NapD is a small bacterial chaperone that recognizes the signal peptide of periplasmic nitrate reductase. The site considered here comprised a helix, the loop leading into it, a neighboring strand and the acidic C-terminal tail, and its binder was a nanobody of 121 residues. None of the designs was made or assayed; structures and binding effects alike were computed.

The target sequence was: MNIASLVVRAKPEDFAVVHDFLKQVPGVEVQGESLETGRIVVTVEDGEGWSVTDSILKVNLGPRVQGVTLAYEYTDEGLENLEA

The starting nanobody was: EVQLLESGGGLVQPGGSLRLSCAASGFTFSNFGISWVRQAPGKGPEWVSGIRSKNRRTYYADSVKGRFTISRDNSKNTLYLQMNSLRAEDTAVYYCAKLGLDEGGNIYLYRGQGTLVTVSS

Structure prediction before any mutation:
Amino acid sequence: MNIASLVVRAKPEDFAVVHDFLKQVPGVEVQGESLETGRIVVTVEDGEGWSVTDSILKVNLGPRVQGVTLAYEYTDEGLENLEA
Amino acid sequence: EVQLLESGGGLVQPGGSLRLSCAASGFTFSNFGISWVRQAPGKGPEWVSGIRSKNRRTYYADSVKGRFTISRDNSKNTLYLQMNSLRAEDTAVYYCAKLGLDEGGNIYLYRGQGTLVTVSS
């Protein structure tokens, strides 16, 4: 099982668009948000036919997403390396 | 100095096939999952497929399942995408892509210049 916690950054006016997109990404759950700071906190967990790594990539490609920061990760089998 | 170089694009008829390649350098290829992403004219980027480094598990967008096959050759630092039964909606610039982290923990997407696939009668 692999799980990551991400901070998604976006303009407050774009939160509706970003939320609608995040609902479509496999394994993603919104855990909280701050319109004041333009941040949405999500978790991403792997499952049958998707991986945390691919879902993180999808979140990063989302419309109106300004950036994504990895806040925390846990794996019981090792997450794919993300550092270059 | 992560570098990714896509090739193999071209003009094909509907129902045809193409094989894309991605030559990788500047990192230990066998340690990282790699993905294909495409961008159709006037549209945002779309994840197509991914392959993990360790167990070599493969993943596909619903729109390409059964038609596309991702693979890798770690001895040649090369990623492949075999595309069969091509359709007009597959027309796009195809990029291979690797996730990374910058110094602040921000997700960064490395990708090459892309290779154009045009599916047209």

Residues are numbered sequentially along each chain, not by an antibody scheme. At the outset, the nanobody's CDR3 laid aliphatic side chains against NapD's Ile56, Leu57 and Leu61 and formed backbone hydrogen bonds with the strand and tail. Its Ser35 and framework Trp47 hydrogen-bonded to Asp54 of the target helix, while CDR1 and CDR2 met Glu80 of the tail. In the contacts that follow, each mutated residue belongs to the nanobody and its partners to NapD.

The first step, F32V+G33E, altered CDR1, where Phe32 lay against Asn81 and Glu83 and the Gly33 backbone bonded to Glu80. Binding was expected to increase, and the variant became the running best. Val32 only grazed Asn81, but Glu33 hydrogen-bonded to Ser51 and Thr53. These bonds may have outweighed repulsion from nearby Asp54, although neither mutation was tried alone.

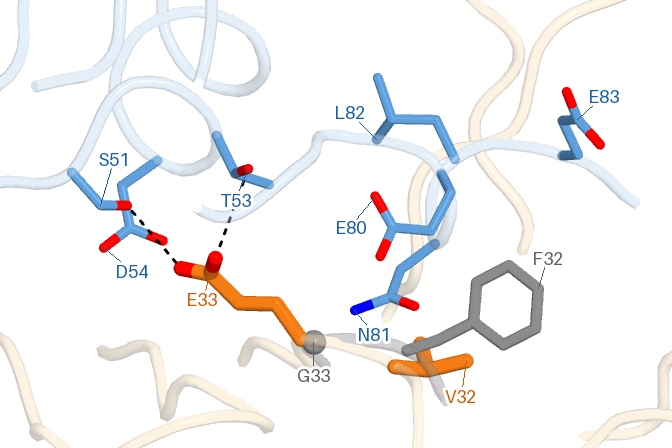
G33E and F32V near NapD's Ser51, Thr53 and Asn81, with old side chains gray, new ones orange and target residues blue. These views use one predicted model apiece and draw its polar contacts as dashes; the description keeps to bonds found in a majority of the models.

The second step, L99I+L101T, changed two CDR3 leucines: Leu99 touched Ile56, Leu57 and Leu82, and Leu101 touched Leu70 and Leu82. The nanobody was predicted to bind more tightly, and both mutations were kept. Ile99 additionally reached Thr53, while Thr101 preserved the packing and a backbone bond to Leu82. Beta-branched side chains may have fitted this space better.

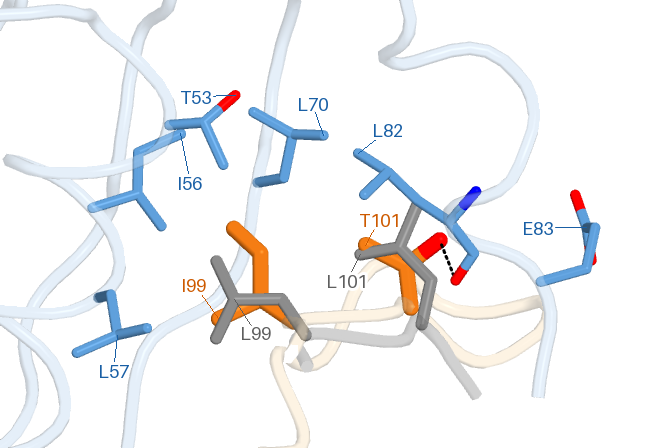
L99I and L101T among NapD's Thr53, Ile56, Leu57, Leu70 and Leu82.

In V32Q+G100V+T101V+I107V, Val32 had rested on Asn81, Gly100 had brushed Leu82, Thr101 had bridged strand and tail, and Ile107 had covered Ile56, Asn60 and Val68. The variant was modelled as a weaker binder than the running best and was dropped. Gln32 and Val100 found no lasting partner, Val101 lost Leu82, and Val107 retained only Val68, suggesting a looser hold on both tail and helix.

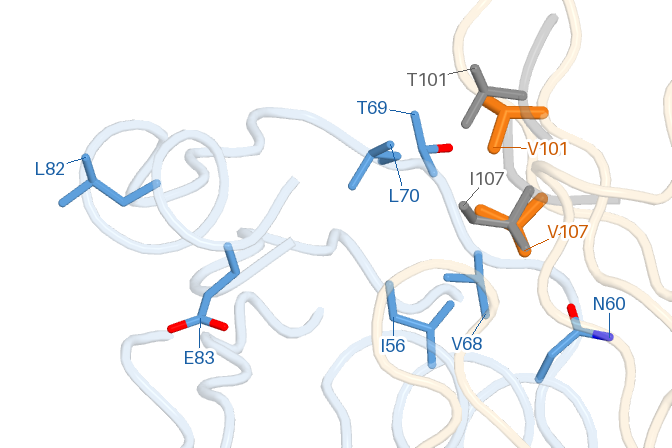
I107V and T101V beside NapD's Ile56, Asn60, Val68, Leu70 and Leu82.

E33D+S53A+I99L+T101L restored both leucines, shortened Glu33, the partner of Ser51, and replaced Ser53, which by then had no stable contact. The predicted consequence for complex formation was little difference, and the running best stood. Asp33 bonded to Thr53, and both leucines lacked contact with Leu82. New packing of the nanobody's Arg52 on Ser51 and Ile107 on Leu70 may have compensated.

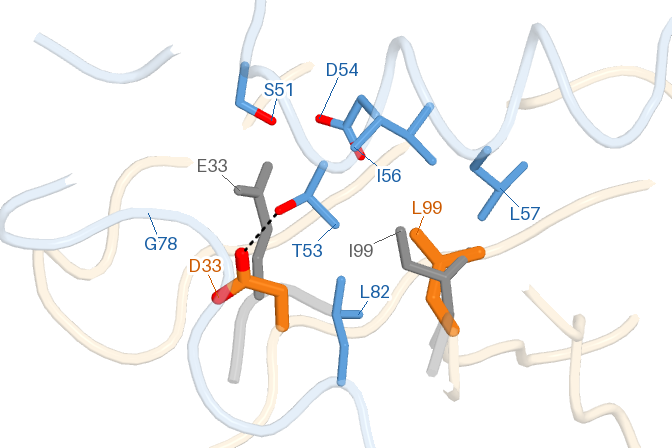
I99L and E33D near NapD's Ser51, Thr53, Ile56 and Leu57.

V32L+R52E enlarged the residue on Asn81 and reversed the charge of Arg52, then salt-bridged to Asp46 and Glu77. The result was a weaker predicted hit, which was set aside. Leu32 had no persistent contact, and Glu52 merely lay against Ser51. Exchanging salt bridges for a carboxylate beside an acidic surface was a plausible cost.

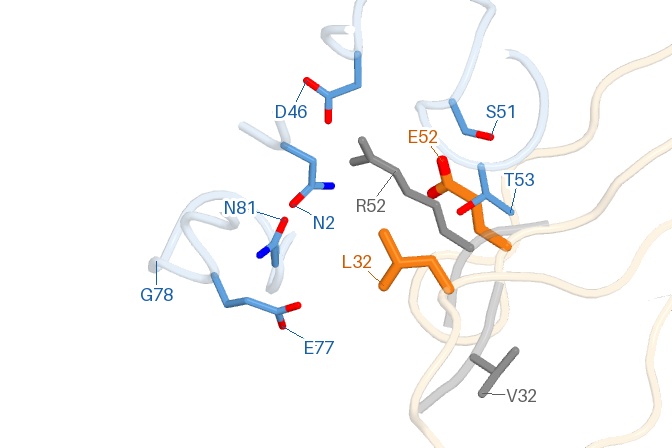
R52E and V32L with NapD's Asp46, Ser51, Glu77 and Asn81.

S53R+N106E replaced the idle Ser53 and the Asn106 that hydrogen-bonded to Thr69. Binding was expected to stay level with the running best, which was retained. Glu106 kept the bond and added a salt bridge to Arg9, while Arg53 skimmed Glu77 and Gly78. The ion pair perhaps repaid little more than the cost of shedding water.

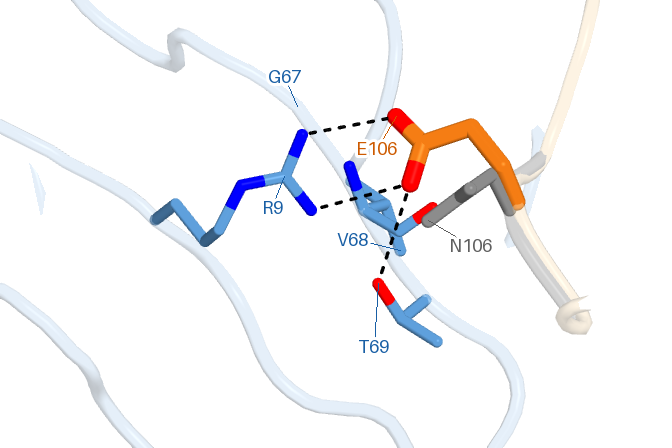
N106E beside NapD's Arg9 and Thr69.

S35V+R57H+T101Y+N106K involved Ser35, bonded to Asp54; Arg57, bonded to the Glu48 backbone; Thr101, against Leu70 and Leu82; and Asn106, bonded to Thr69. With these mutations the nanobody was predicted to bind far less tightly, and none was kept. No reliable arrangement of the complex emerged, so contacts could not explain the loss.

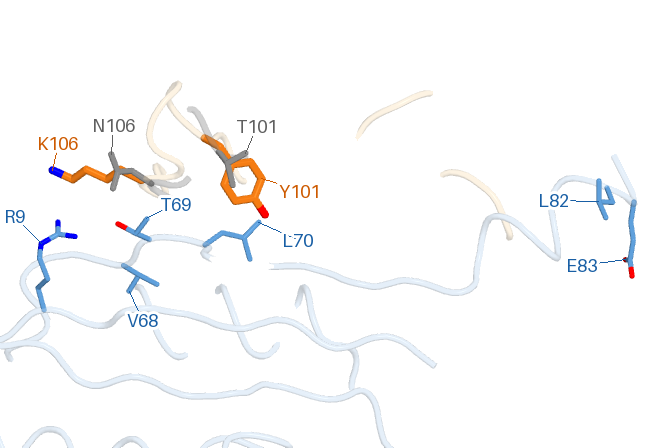
T101Y and N106K with NapD's Arg9, Thr69, Leu70 and Leu82.

S35F+S53R+Y59F+L109I revisited Ser35 and Ser53 and also changed Tyr59, which lay along Gly49, Trp50 and Ser51, and Leu109, which touched Leu57. Set against the running best, the variant was a weaker binder in the model and was discarded. Phe59 and Ile109 kept and extended their packing, and Arg53 bonded to the Glu77 backbone. Phe35 pressed on the helix, but NapD's Asp54 lost its hydrogen bonds from position 35 and Trp47. Covering a carboxylate while removing its donors probably carried a penalty.

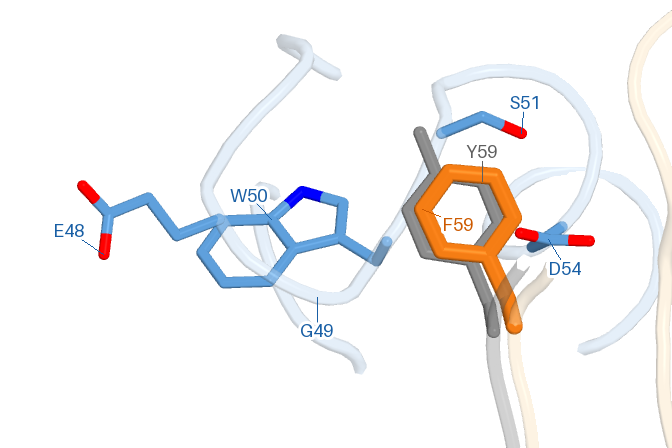
Y59F against NapD's Gly49, Trp50, Ser51 and Asp54.

V32F+N55T+I99L+T101I altered the valine on Asn81, the uninvolved Asn55 and the CDR3 pair around Leu82. The computed consequence was a large loss of binding, and the variant was rejected. It could not be placed on NapD with confidence, leaving the cause unresolved.

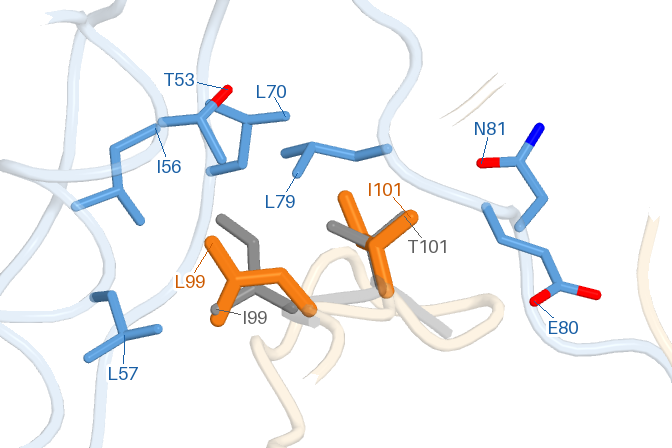
I99L and T101I with NapD's Thr53, Ile56, Leu57 and Leu70.

G50A+Y59R changed Gly50, at the edge of Asp54, and the tyrosine on the loop before the helix. This was a far weaker predicted hit and went no further. Arg59 formed a salt bridge with Asp54 but left Ser51, and the nanobody's Ser35 and Trp47 both lost their bonds to Asp54. The ion pair, or the added methyl of Ala50, may have disrupted a better arrangement.

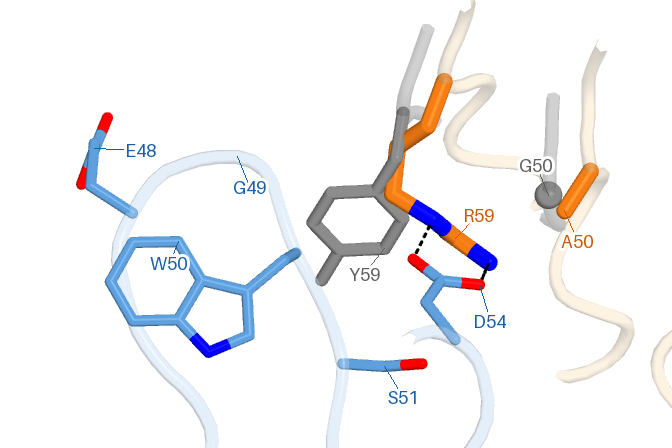
Y59R and G50A near NapD's Gly49, Trp50, Ser51 and Asp54.

S35D+S53I+Y59D+T101Y replaced the free Ser53 along with the residues serving Asp54, the Trp50 loop and Leu82. Binding was expected to fall steeply, and the running best was unchanged. The nanobody shifted on the target. Asp59 paired with Lys58, but Asp35 sat close to Asp54, the nanobody's Trp47 left that residue, and its Ile99 and Tyr101 lost Leu82. Repulsion between the carboxylates likely contributed.

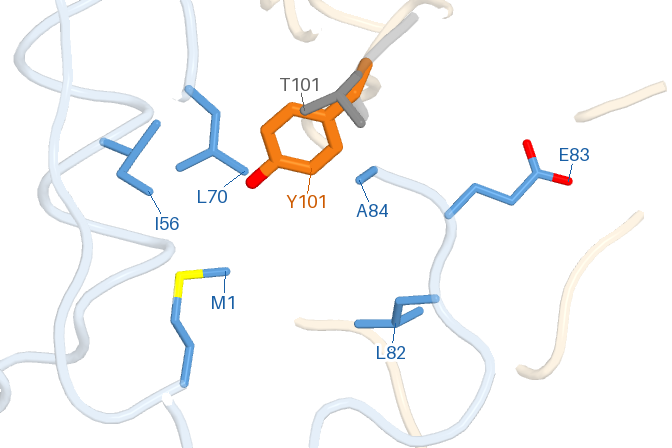
T101Y beside NapD's Leu70 and Leu82.

I34M+R52M+S53A+N106V removed the Arg52 salt bridges to Asp46 and Glu77 and the Asn106 bond to Thr69; Ile34 and Ser53 had no regular partners. The nanobody was predicted to bind more tightly and became the running best. Met52 lay against Glu80, which also received backbone hydrogen bonds from the nanobody's Ala53 and Lys54. Val106 only brushed the strand, and Ser35 lost its bond to NapD's Asp54. A better seat for Glu80 in CDR2 may explain the gain, though no single mutation could be credited.

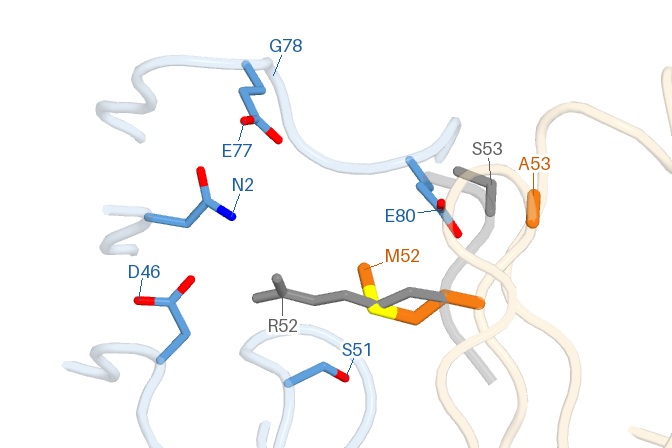
R52M and S53A near NapD's Asp46, Glu77 and Glu80.

V32F+V106N restored two original residues in place of valines that rested on Asn81 and grazed Val68 and Thr69, respectively. The variant was modelled as weaker than the new running best, so the valines stayed. Phe32 spread over Asn81, Glu83 and Ala84, and Asn106 regained Thr69, but the nanobody's Lys98 lost its bond to the Glu83 backbone. The ring may have disturbed the tail despite touching more of it.

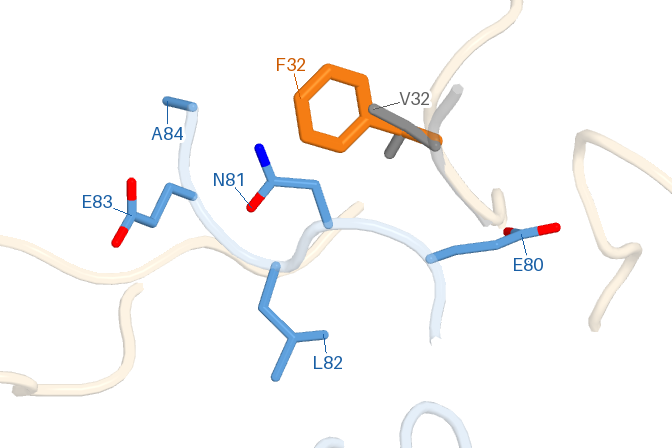
V32F against NapD's Asn81, Glu83 and Ala84.

Y59Q+G104R changed the tyrosine along the Trp50 loop and a glycine in marginal contact with Thr69. The predicted effect on complex formation was negligible, and neither was adopted. Gln59 kept Gly49 and Trp50 and traded Ser51 for Asp54, while Arg104 remained peripheral. An aromatic ring therefore seemed dispensable at position 59.

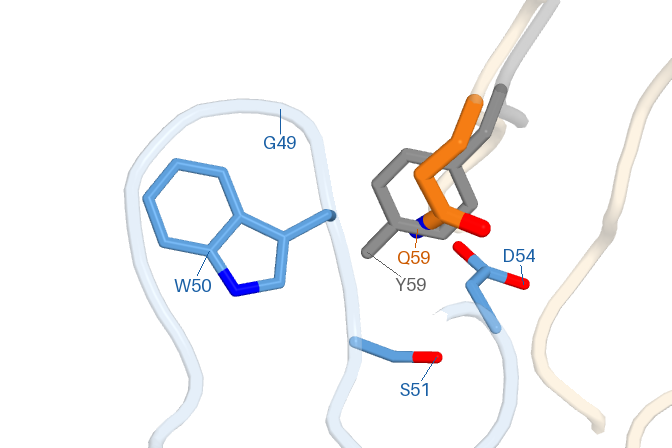
Y59Q beside NapD's Gly49, Trp50, Ser51 and Asp54.

G105L+I107M altered the residues whose backbones paired with Leu70 and Val68, with Ile107 also touching Ile56 and Asn60. It gave a much weaker predicted hit and was dropped. The backbone bonds survived and Leu105 leaned on Leu70, but Met107 lost Asn60, and the nanobody's Ile99 moved to Asn60 from Thr53, Ile56 and Leu57. The new side chains apparently unsettled the fit of CDR3 on the helix.

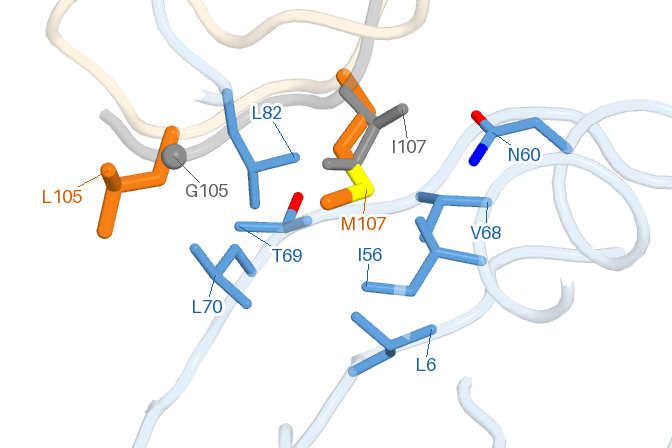
I107M and G105L with NapD's Ile56, Asn60, Val68 and Leu70.

In N31K+K54D+I107Q+L109M, the backbones of Asn31 and Lys54 had bonded to Asn81 and Glu80, respectively, while Ile107 and Leu109 had covered the helix. Binding was expected to decrease greatly, and the running best stood. Gln107 bonded to Asn60 but left Ile56, and Met109 added Leu61. Nanobody positions 31, 52, 53 and 54 all released the tail, possibly because the introduced aspartate repelled Glu80.

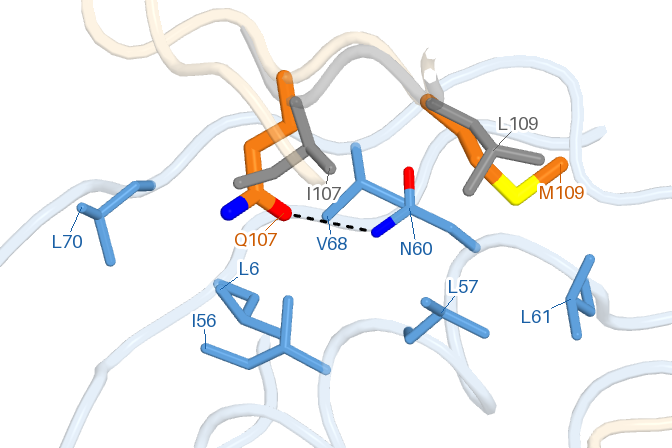
I107Q and L109M among NapD's Ile56, Leu57, Asn60, Leu61 and Val68.

E33F+I99L replaced Glu33, which engaged Ser51, Thr53 and Glu80, and Ile99, which lay between the helix and Leu82. The nanobody was predicted to bind far less tightly, and the pair was rejected. No trustworthy complex was obtained. Because Leu99 had been tolerated earlier, suspicion fell on the bulky ring placed in a polar site.

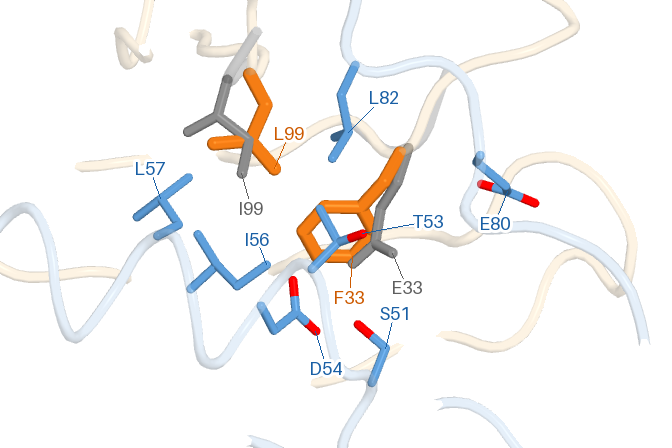
I99L and E33F, laid onto the earlier design's pose, near NapD's Ser51, Thr53, Leu57 and Glu80.

I107R+Y110V changed the isoleucine on Ile56, Asn60 and Val68 and the tyrosine on Ala84. Against the running best, the variant was computed to be a far weaker binder and was discarded. Its position on NapD was uncertain, so the cost of a charge in a largely nonpolar site remained a conjecture.

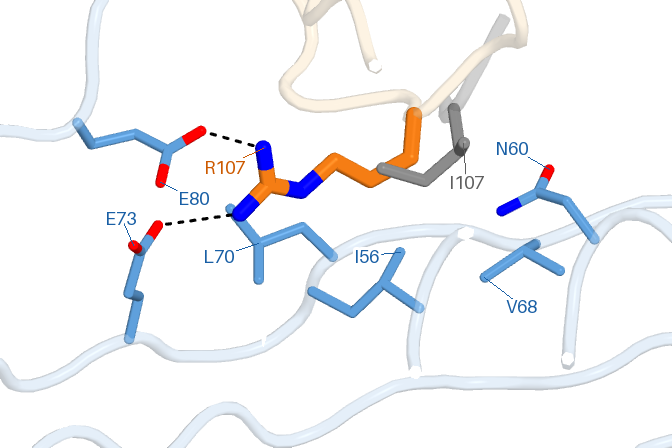
I107R with NapD's Ile56, Asn60, Val68 and Leu70.

E33D+I99L shortened the glutamate bonded to Ser51 and moved the branch point of the isoleucine touching Thr53, Ile56, Leu57 and Leu82. The predicted consequence was no real difference, and the running best was kept. Asp33 bonded to Thr53, Leu99 held only Ile56 and Leu57, and the nanobody's Met52 and Ala53 left Glu80. Fresh packing, including its Val37 on Leu57 and Ile107 on Leu70, may have balanced the losses.

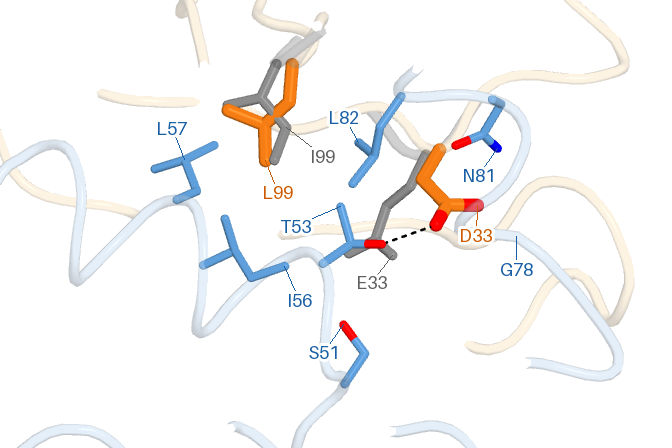
I99L and E33D beside NapD's Ser51, Thr53, Ile56, Leu57 and Leu82.

The best design overall came from the twelfth step and carried F32V+G33E+I34M+R52M+S53A+L99I+L101T+N106V. It was predicted to bind far better than the starting nanobody, through a confidently modelled interface.

Its sequence was: EVQLLESGGGLVQPGGSLRLSCAASGFTFSNVEMSWVRQAPGKGPEWVSGIMAKNRRTYYADSVKGRFTISRDNSKNTLYLQMNSLRAEDTAVYYCAKIGTDEGGVIYLYRGQGTLVTVSS

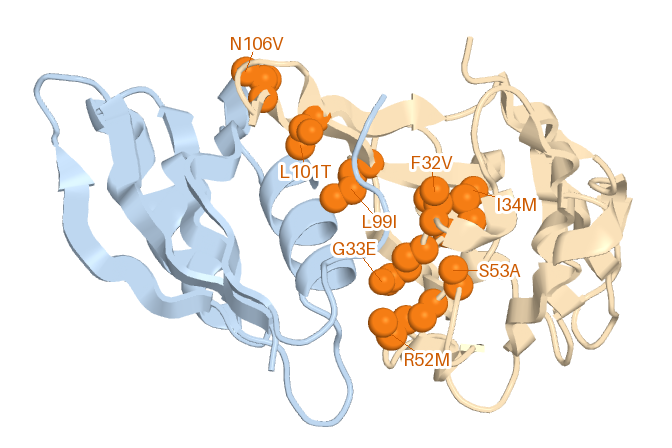
The final complex, with NapD pale blue, the nanobody pale orange and side chains that differ from the start as orange spheres.

The predictions favored a binder that covered NapD's helix with compact aliphatic residues and held the strand and tail largely through backbone hydrogen bonds. In CDR3 this meant Ile99, Thr101, Gly105, Ile107 and Leu109, supported by framework Val37, Pro45 and Trp47. Leucine at 99 was tolerated alongside Asp33, whereas every variant that replaced Ile107 fared worse, always in company with other mutations. In CDR1 the preference was for valine at 32 and an acidic residue at 33 able to reach NapD's Ser51 or Thr53. In CDR2 it was for Met52 and Ala53 beside the target's Glu80, and for a neutral polar residue, tyrosine or glutamine, at 59.

The predictions went against variants with nonpolar or acidic replacements for the binder's Ser35, acids at its positions 52 and 54, either charge at 59, or aromatic rings at 33 and 101. No step that added a salt bridge improved predicted binding, which suggested that this surface rewarded close fit and backbone pairing more than additional ion pairs.